Researcher: The site on this RelE/StbE replicon stabilization toxin from Actinomycetes mixes leucines and alanines with charged side chains, across helices and a strand. A binder has to cover the greasy parts without burying a charge unpaired.

The target sequence is: MLYEIEWTAAALRELRKLDKQASRRIALAVTALGSDPRPFGCRALTGLPSGVMRIRVGDYRVVYQVEDTRVVVTVVRVAHRREVYRDL

The starting nanobody is: QVQLVESGGGMVQPGGSLRLSCAASGFTFRFYADSWVRRAPGKGPEWVSTIISSVDLTYYADSVKGRFTISRDNAKNTLYLQMNSLKPEDTALYYCARPTRVGDDGIIYDHWGQGTQVTVSS

The predicted pose of the binder on its target:
Amino acid sequence: MLYEIEWTAAALRELRKLDKQASRRIALAVTALGSDPRPFGCRALTGLPSGVMRIRVGDYRVVYQVEDTRVVVTVVRVAHRREVYRDL
Amino acid sequence: QVQLVESGGGMVQPGGSLRLSCAASGFTFRFYADSWVRRAPGKGPEWVSTIISSVDLTYYADSVKGRFTISRDNAKNTLYLQMNSLKPEDTALYYCARPTRVGDDGIIYDHWGQGTQVTVSS
Repeated sequence: MLYEIEWTAAALRELRKLDKQASRRIALAVTALGSDPRPFGCRALTGLPSGVMRIRVGDYRVVYQVEDTRVVVTVVRVAHRREVYRDL
Repeated sequence: QVQLVESGGGMVQPGGSLRLSCAASGFTFRFYADSWVRRAPGKGPEWVSTIISSVDLTYYADSVKGRFTISRDNAKNTLYLQMNSLKPEDTALYYCARPTRVGDDGIIYDHWGQGTQVTVSS
């Protein structure tokens, strides 16, 4: 089943600030979440609403929400590994 | 099953232009390609371009940046690659594809077509 990919304004702003190579890798990884929203190595984040997940892309972390009933993945945050948990 | 059909290739002189198309067919219309990948003679696959049409972001390999433009017509479920200022180094079999996994070893693509040949020579 193919999930639709949505981006919050915050996640898009974070993506657009990254260097081109990191941005490309993250964009491709997010596109692949449409085919498999829970890939090997993903992690559910505790203390957040159900369905909030994280994947690693190099030194960056992508935080997203999976809504199986809507068949949608929403990217919430894109941040460097040293920064990603500060605001959560 | 989903089939991707590439077209628009051909022989052109250096400096010429071609427009490639990729259409999806099969029983599910929700499956489509977002990327162009090419294989030059004797070489492995090389990523060329990706579009994220929902937020209008495009990405290009350094070797084609400024010369190639990726676009998508969602109503026709068709992916395009406009190739300008073609060079002999662009000679390759061009495929459209969708990434299904991104790992440390690179990008794994799914649902390849037959490809369309682009040949740039005098």

How do they meet?

Modeller: Every structure and outcome here is computed, and none comes from an assay. Numbering runs sequentially along each chain, with no antibody scheme.

In the binder's CDR1, R30 forms a salt bridge with target E4. In CDR2, T50, I52 and V55 rest against target L28, A27 and L12 respectively, while Y59 hydrogen-bonds to target S23. Framework W47 lies against target R24, and CDR3 covers target L2, L28, A29 and T31. This design is the baseline until a variant outranks it.

Researcher: What does Y59F do in CDR2?

Modeller: It is predicted to bind more weakly. Phenylalanine keeps the ring's contacts with target S23, R24 and A27, but lacks the hydroxyl and loses the hydrogen bond to S23. That bond therefore seems to contribute, and Y59 stays.

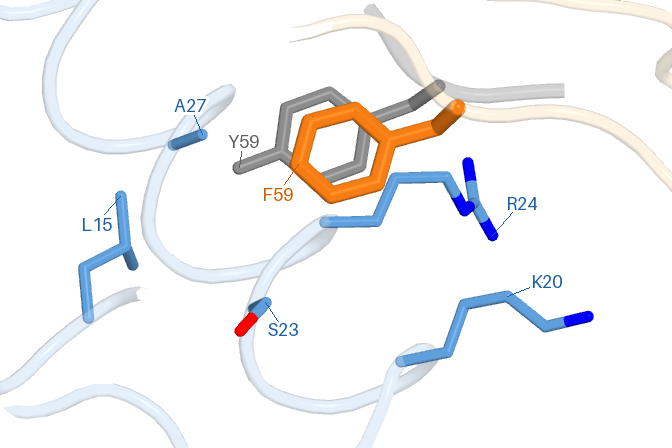
Y59F is shown with target K20, S23, R24 and A27, with the old side chain gray, the new one orange and target residues blue. The close-ups each come from a single predicted structure, whose polar contacts are dashed; the text goes by what most predictions agree on, which may be fewer bonds.

Researcher: And V102K, in CDR3?

Modeller: It scores level with the baseline and is not kept. Valine sits against target L28 and A29, whereas lysine finds no lasting partner. Binder R101 gains a hydrogen bond to the backbone of target R56, which may offset the lost packing.

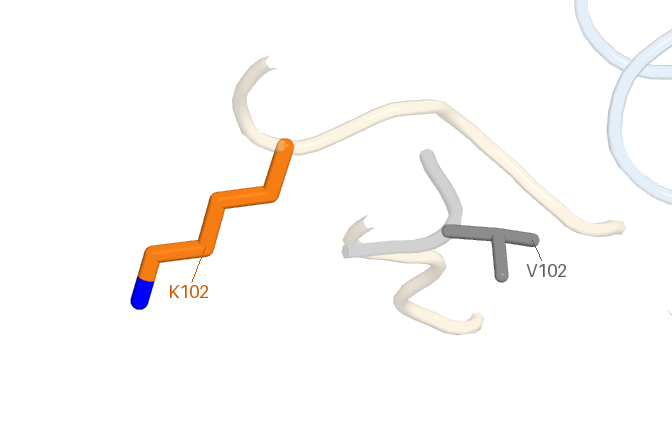
V102K is shown with the old binder laid onto the new pose.

Researcher: What about V55G in CDR2, with P99A and V102L in CDR3?

Modeller: That variant is expected to be a far weaker binder. In the baseline, V55 touches target L12 and makes a backbone hydrogen bond to R16, P99 meets target T31, and V102 covers target L28 and A29. The variant cannot be placed reliably. Adding glycine and removing proline could loosen both loops, but the trial does not separate the mutations.

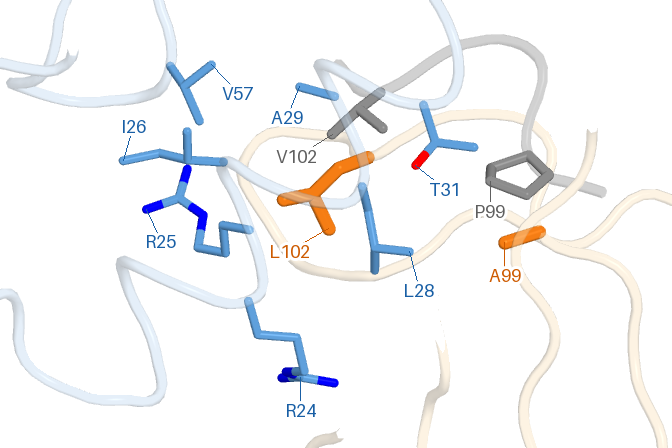
V102L and P99A are shown with target residues including L28, A29 and T31.

Researcher: How does T100H fare in CDR3?

Modeller: Predicted binding is essentially unchanged, so T100 stays. Threonine and histidine both only graze target A32 and S35, suggesting that the larger ring finds little to engage there.

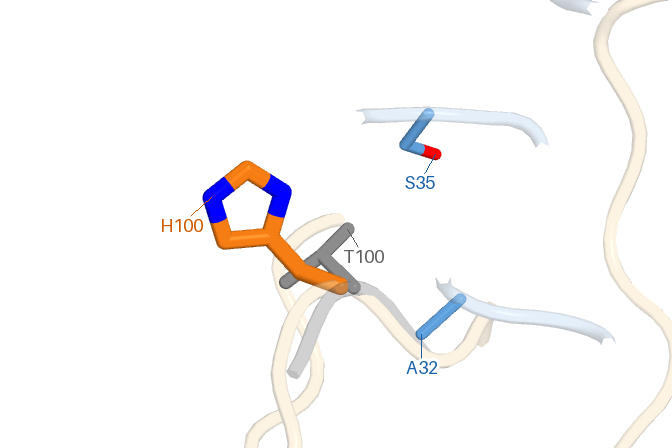
T100H is shown with target A32 and S35.

Researcher: Back in CDR2, what comes of Y59N?

Modeller: It is predicted to destabilize the complex greatly. Tyrosine lies along target S23, R24 and A27, and with asparagine no dependable binding arrangement emerges. Asparagine can form hydrogen bonds, but it is shorter and has no ring. Since phenylalanine costs less, the aromatic surface probably matters in addition to the hydroxyl.

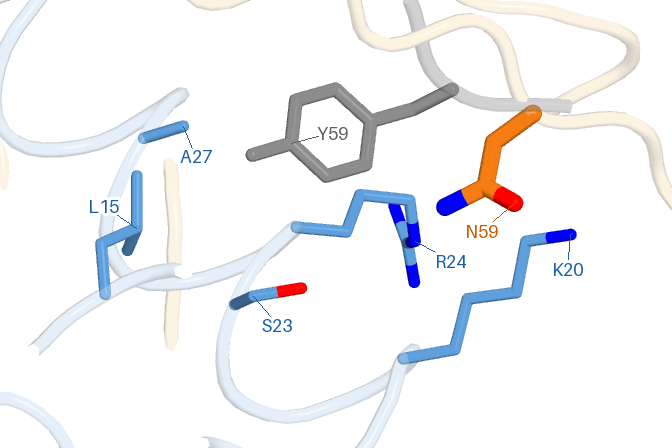
Y59N is shown with target K20, S23, R24 and A27.

Researcher: Suppose D34M in CDR1 comes with V55G and L57F in CDR2.

Modeller: The combination scores far below the baseline. Beforehand, binder D34 only brushes target T31, and L57 skims target L12, L15 and R16, while V55 has firmer contacts with L12 and R16. Afterwards the binder's position is uncertain. V55G has now appeared in two heavy losses, which makes it a suspect without isolating it.

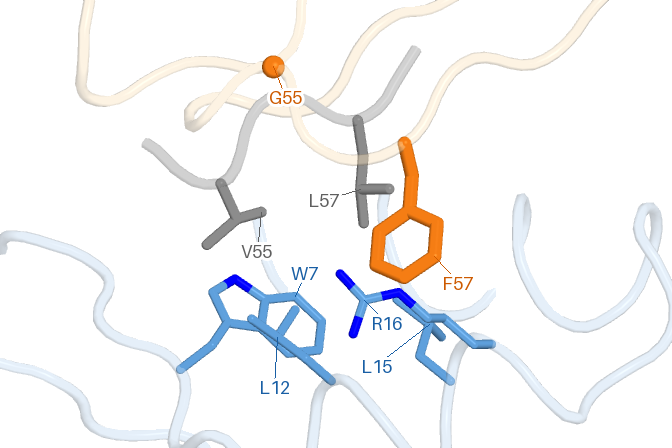
L57F and V55G are shown with target W7, L12, L15 and R16.

Researcher: What does L57F do alone?

Modeller: It is expected to bind about as well as the baseline, and L57 is retained. The ring settles against target L15 and R16, which leucine hardly reaches, yet the closer contact brings no clear gain. L57F by itself thus does not account for the preceding loss.

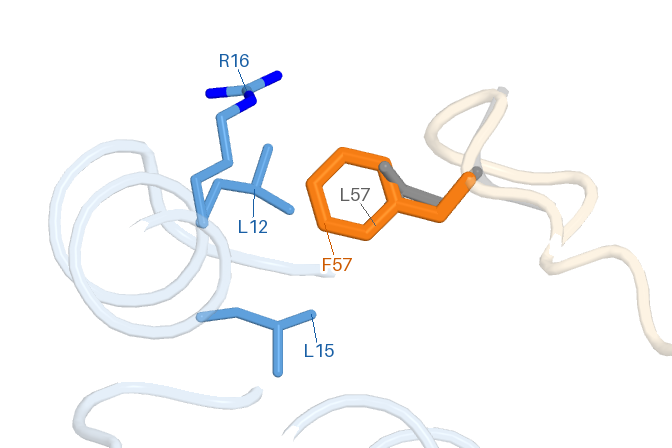
L57F is shown with target L12, L15 and R16.

Researcher: And G103D, in CDR3?

Modeller: It scores about the same, so glycine remains. Either residue makes only glancing contact with target R25. Aspartate could in principle pair with that arginine, but no salt bridge appears in the model.

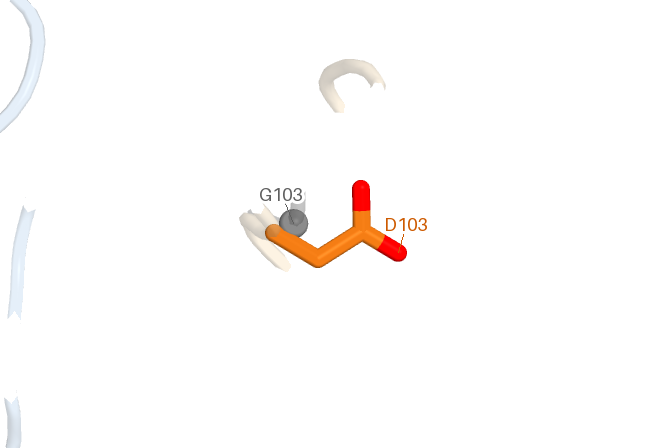
G103D is shown in close-up.

Researcher: What happens with R98N, near the start of CDR3?

Modeller: It is predicted to bind far more weakly. Arginine leans on target L2, and the asparagine variant has no well-defined placement. Arginine's long hydrocarbon stem can pack against leucine, and it might also support the loop's shape. The L2 contact alone hardly explains so large a loss.

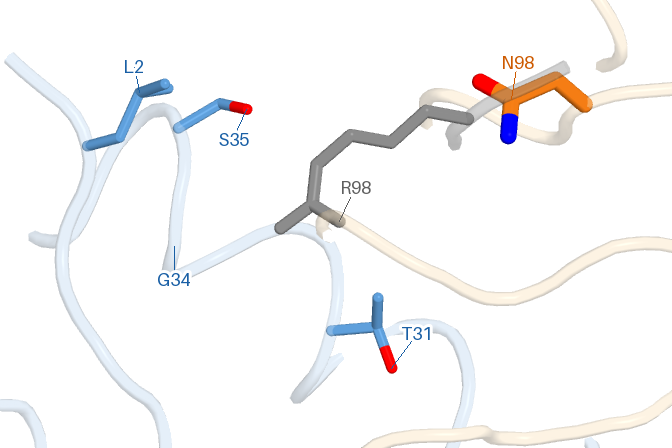
R98N is shown with target L2, T31, G34 and S35.

Researcher: How about T50M and Y59E in CDR2, plus P99Y in CDR3?

Modeller: Together they are predicted to destabilize the complex severely. The original residues meet the target at L28 for T50, at S23, R24 and A27 for Y59, and at T31 for P99. The variant's contacts cannot be read with confidence. Losing the ring at 59 could be enough, given Y59N, but extra bulk at 50 or 99 may also interfere.

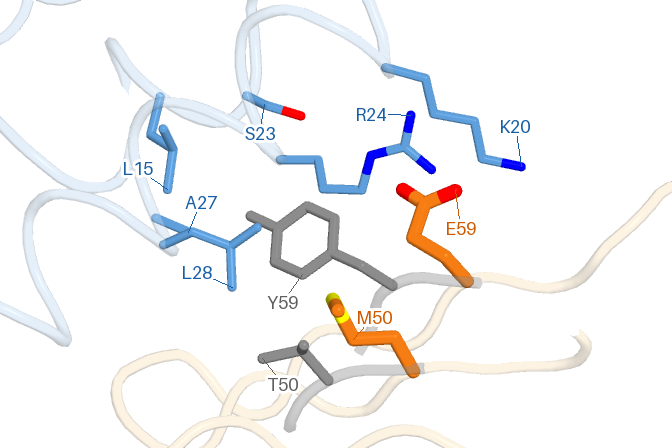
Y59E and T50M are shown with target S23, R24, A27 and L28.

Researcher: Take R30S, V55L and G103N, one in each CDR.

Modeller: This set scores on a par with the baseline and is not carried forward. Serine gives up the salt bridge to target E4 and only brushes target L2. Leucine at 55 keeps the L12 contact and the backbone bond to R16, and also reaches target W7. N103 loses the faint contact with target R25, while binder P99 gains packing against target L28. The added nonpolar contact may balance the lost charge pair, or neither may matter much.

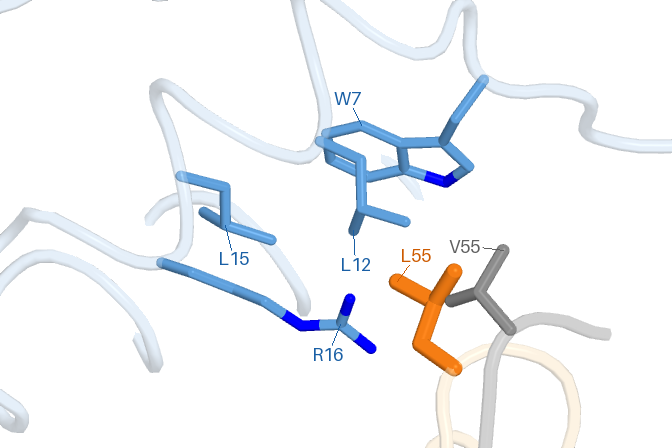
V55L is shown with target W7, L12, L15 and R16.

Researcher: What is the result of L57N in CDR2?

Modeller: It is expected to be a weaker binder. Leucine lies only loosely beside target L12, L15 and R16, yet with asparagine the modelled complex becomes unreliable. As phenylalanine is tolerated, the position seems to prefer a nonpolar side chain, perhaps because an amide is costly to strip of water beside leucines.

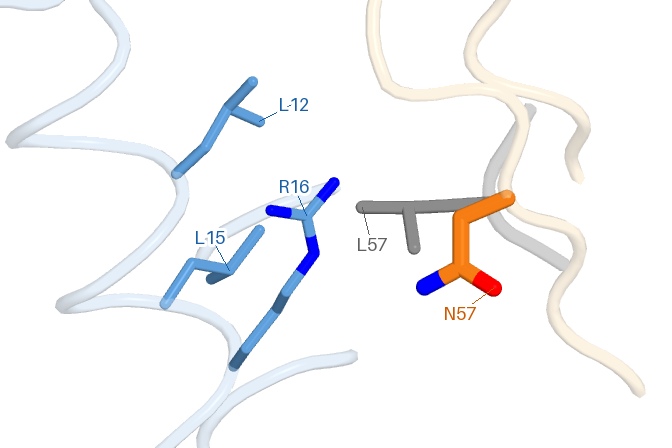
L57N is shown with target L12, L15 and R16.

Researcher: And R98F in CDR3?

Modeller: It scores below the baseline. Arginine's contact with target L2 gives way to an uncertain arrangement. The loss is smaller than with asparagine, so nonpolar bulk may replace part of what arginine offers, though perhaps not its reach or charge.

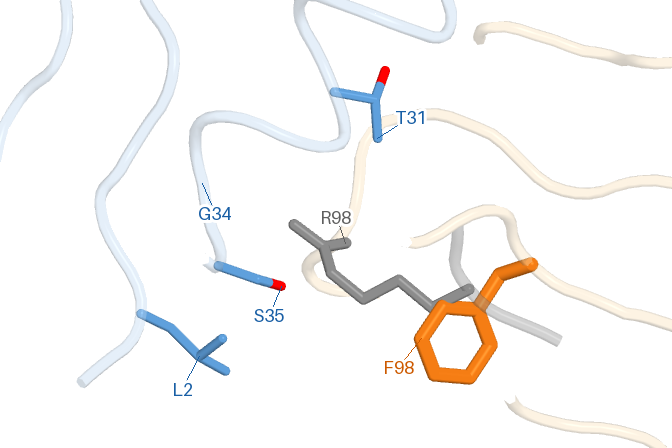
R98F is shown with target L2, T31, G34 and S35.

Researcher: What about S35G in the binder's CDR1, with I52L and L57I in CDR2?

Modeller: Predicted binding holds steady, and the baseline is still the starting design. Glycine drops serine's marginal contact with target L28, leucine at 52 still covers target A27, and isoleucine at 57 rests on target R16. Both CDR2 mutations preserve size and nonpolar character, which fits the outcome.

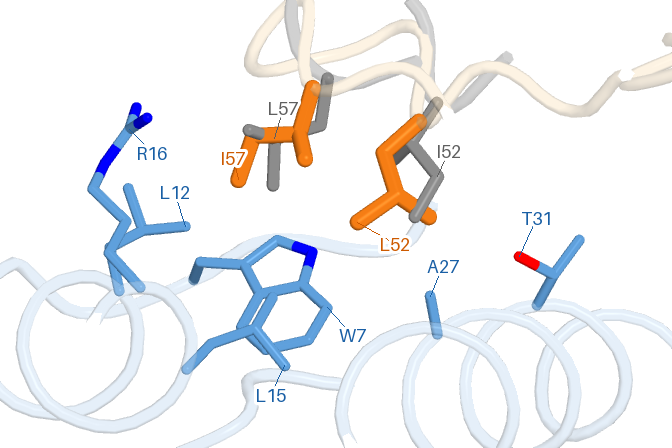
I52L and L57I are shown with target L12, L15, R16 and A27.

Researcher: How does S54N fare in CDR2?

Modeller: It is predicted to bind more tightly and becomes the baseline. Serine just reaches target I5, and asparagine lightly touches both I5 and W7. Elsewhere, binder R30 gains contact with target L2 and binder A33 with target T31, while R98 and P99 lose those same partners and Y59 leaves target A27. The benefit may come from this resettling, since the direct contacts are too faint to explain it.

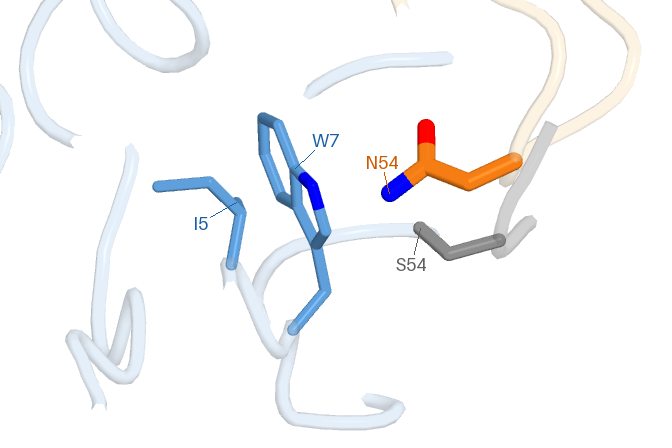
S54N is shown with target I5 and W7.

Researcher: On that baseline, what does V102F do in CDR3?

Modeller: It scores no differently and is set aside. Phenylalanine lies against target A29, as valine does. Binder Y59, R98 and P99 regain target A27, L2 and T31 respectively, and R30 leaves L2. These contacts can evidently shift with little net effect.

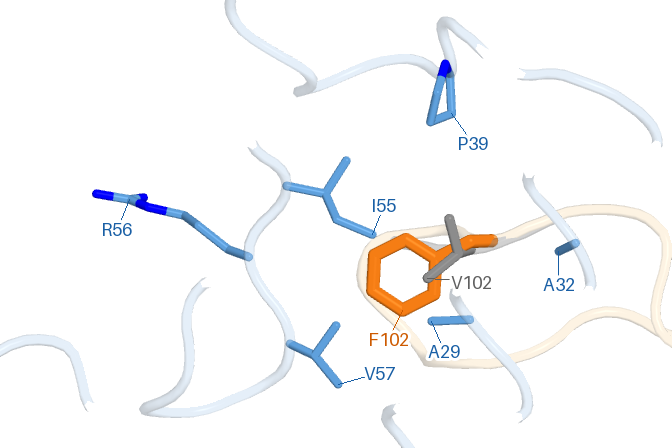
V102F is shown with target residues including A29, A32 and R56.

Researcher: And D34M by itself, in CDR1?

Modeller: It is expected to be a much stronger binder, and it joins S54N in the baseline. Neither aspartate nor methionine holds a contact with the target here. However, binder F31 now packs against target Y3 and E4, and binder D56 gains a backbone hydrogen bond to target R16. Binder Y32 loses a hydrogen bond to target E4, and R30 and A33 lose their packing against target L2 and T31.

The effect is probably indirect. This position usually points into a nanobody's core, where methionine fits better than a charge, so it may reshape CDR1. The result also deepens suspicion of V55G in the earlier trial containing D34M, although the baseline differs.

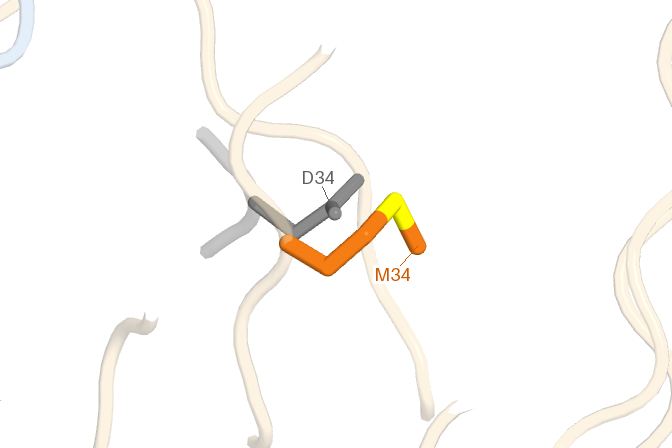
D34M is shown in close-up.

Researcher: What follows from N54F in CDR2, with R101M and I107E in CDR3?

Modeller: They are predicted to stabilize the complex, and all are kept. N54, which hydrogen-bonds to target E4 in this baseline, becomes a ring lying against target E4 and I5. Methionine at 101 only skims target L28, as arginine does. Glutamate at 107 preserves isoleucine's packing against target R24 and L28 and adds a salt bridge to R24. Binder I52 also gains contact with L28. Both the charge pair and the ring are plausible contributors, but no variant separates the mutations.

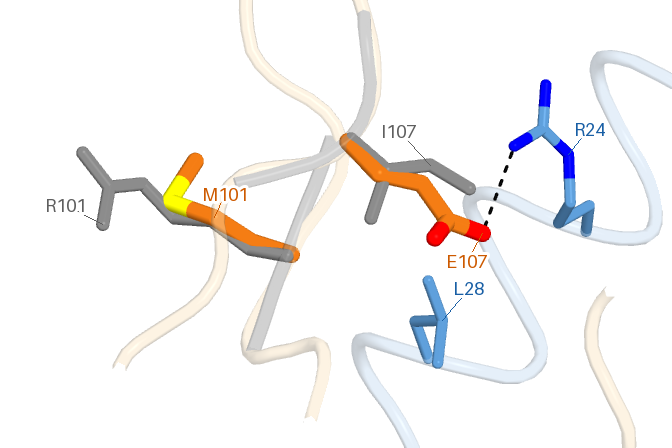
I107E and R101M are shown with target R24 and L28.

Researcher: Which design ranks highest overall?

Modeller: The one carrying D34M, S54F by way of asparagine, R101M and I107E. It scores far above the start, and its interface is modelled with confidence.

Its sequence is: QVQLVESGGGMVQPGGSLRLSCAASGFTFRFYAMSWVRRAPGKGPEWVSTIISFVDLTYYADSVKGRFTISRDNAKNTLYLQMNSLKPEDTALYYCARPTMVGDDGEIYDHWGQGTQVTVSS

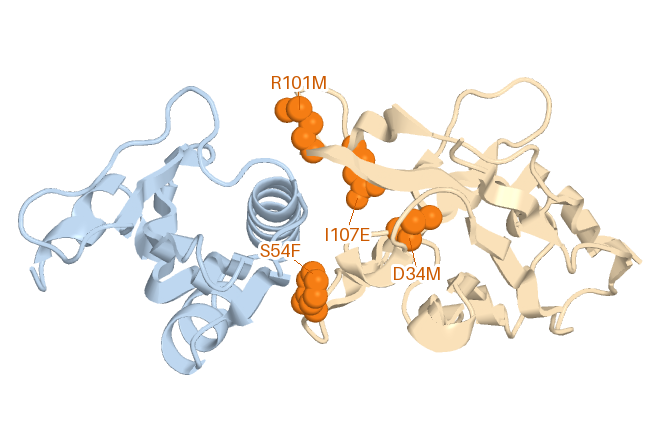
The whole final complex is shown with the target pale blue, the binder pale orange and side chains that differ from the start as orange spheres.

Researcher: So what does this target want from a binder?

Modeller: Along the target helix bearing S23, R24, A27 and L28, the predictions favor tyrosine at binder position 59, for both ring and hydroxyl. In the best design, W47, I52, P99 and V102 add nonpolar cover to that helix, and E107 pairs with target R24. Around the target's strand, binder F31 and F54 supply aromatic packing, R30 pairs with target E4, and V55 spans target W7 and L12. Binder D56 adds a backbone hydrogen bond to target R16. Support for F54, M101 and E107 applies only to the group.

The predictions also favor methionine over aspartate at 34, arginine at 98, and a nonpolar residue at 57, even though these make little direct contact. Positions 100, 102 and 103 accept the single mutations tried without benefit. The changes to avoid are removing the ring or hydroxyl at 59, replacing R98, putting asparagine at 57 and, less certainly, putting glycine at 55.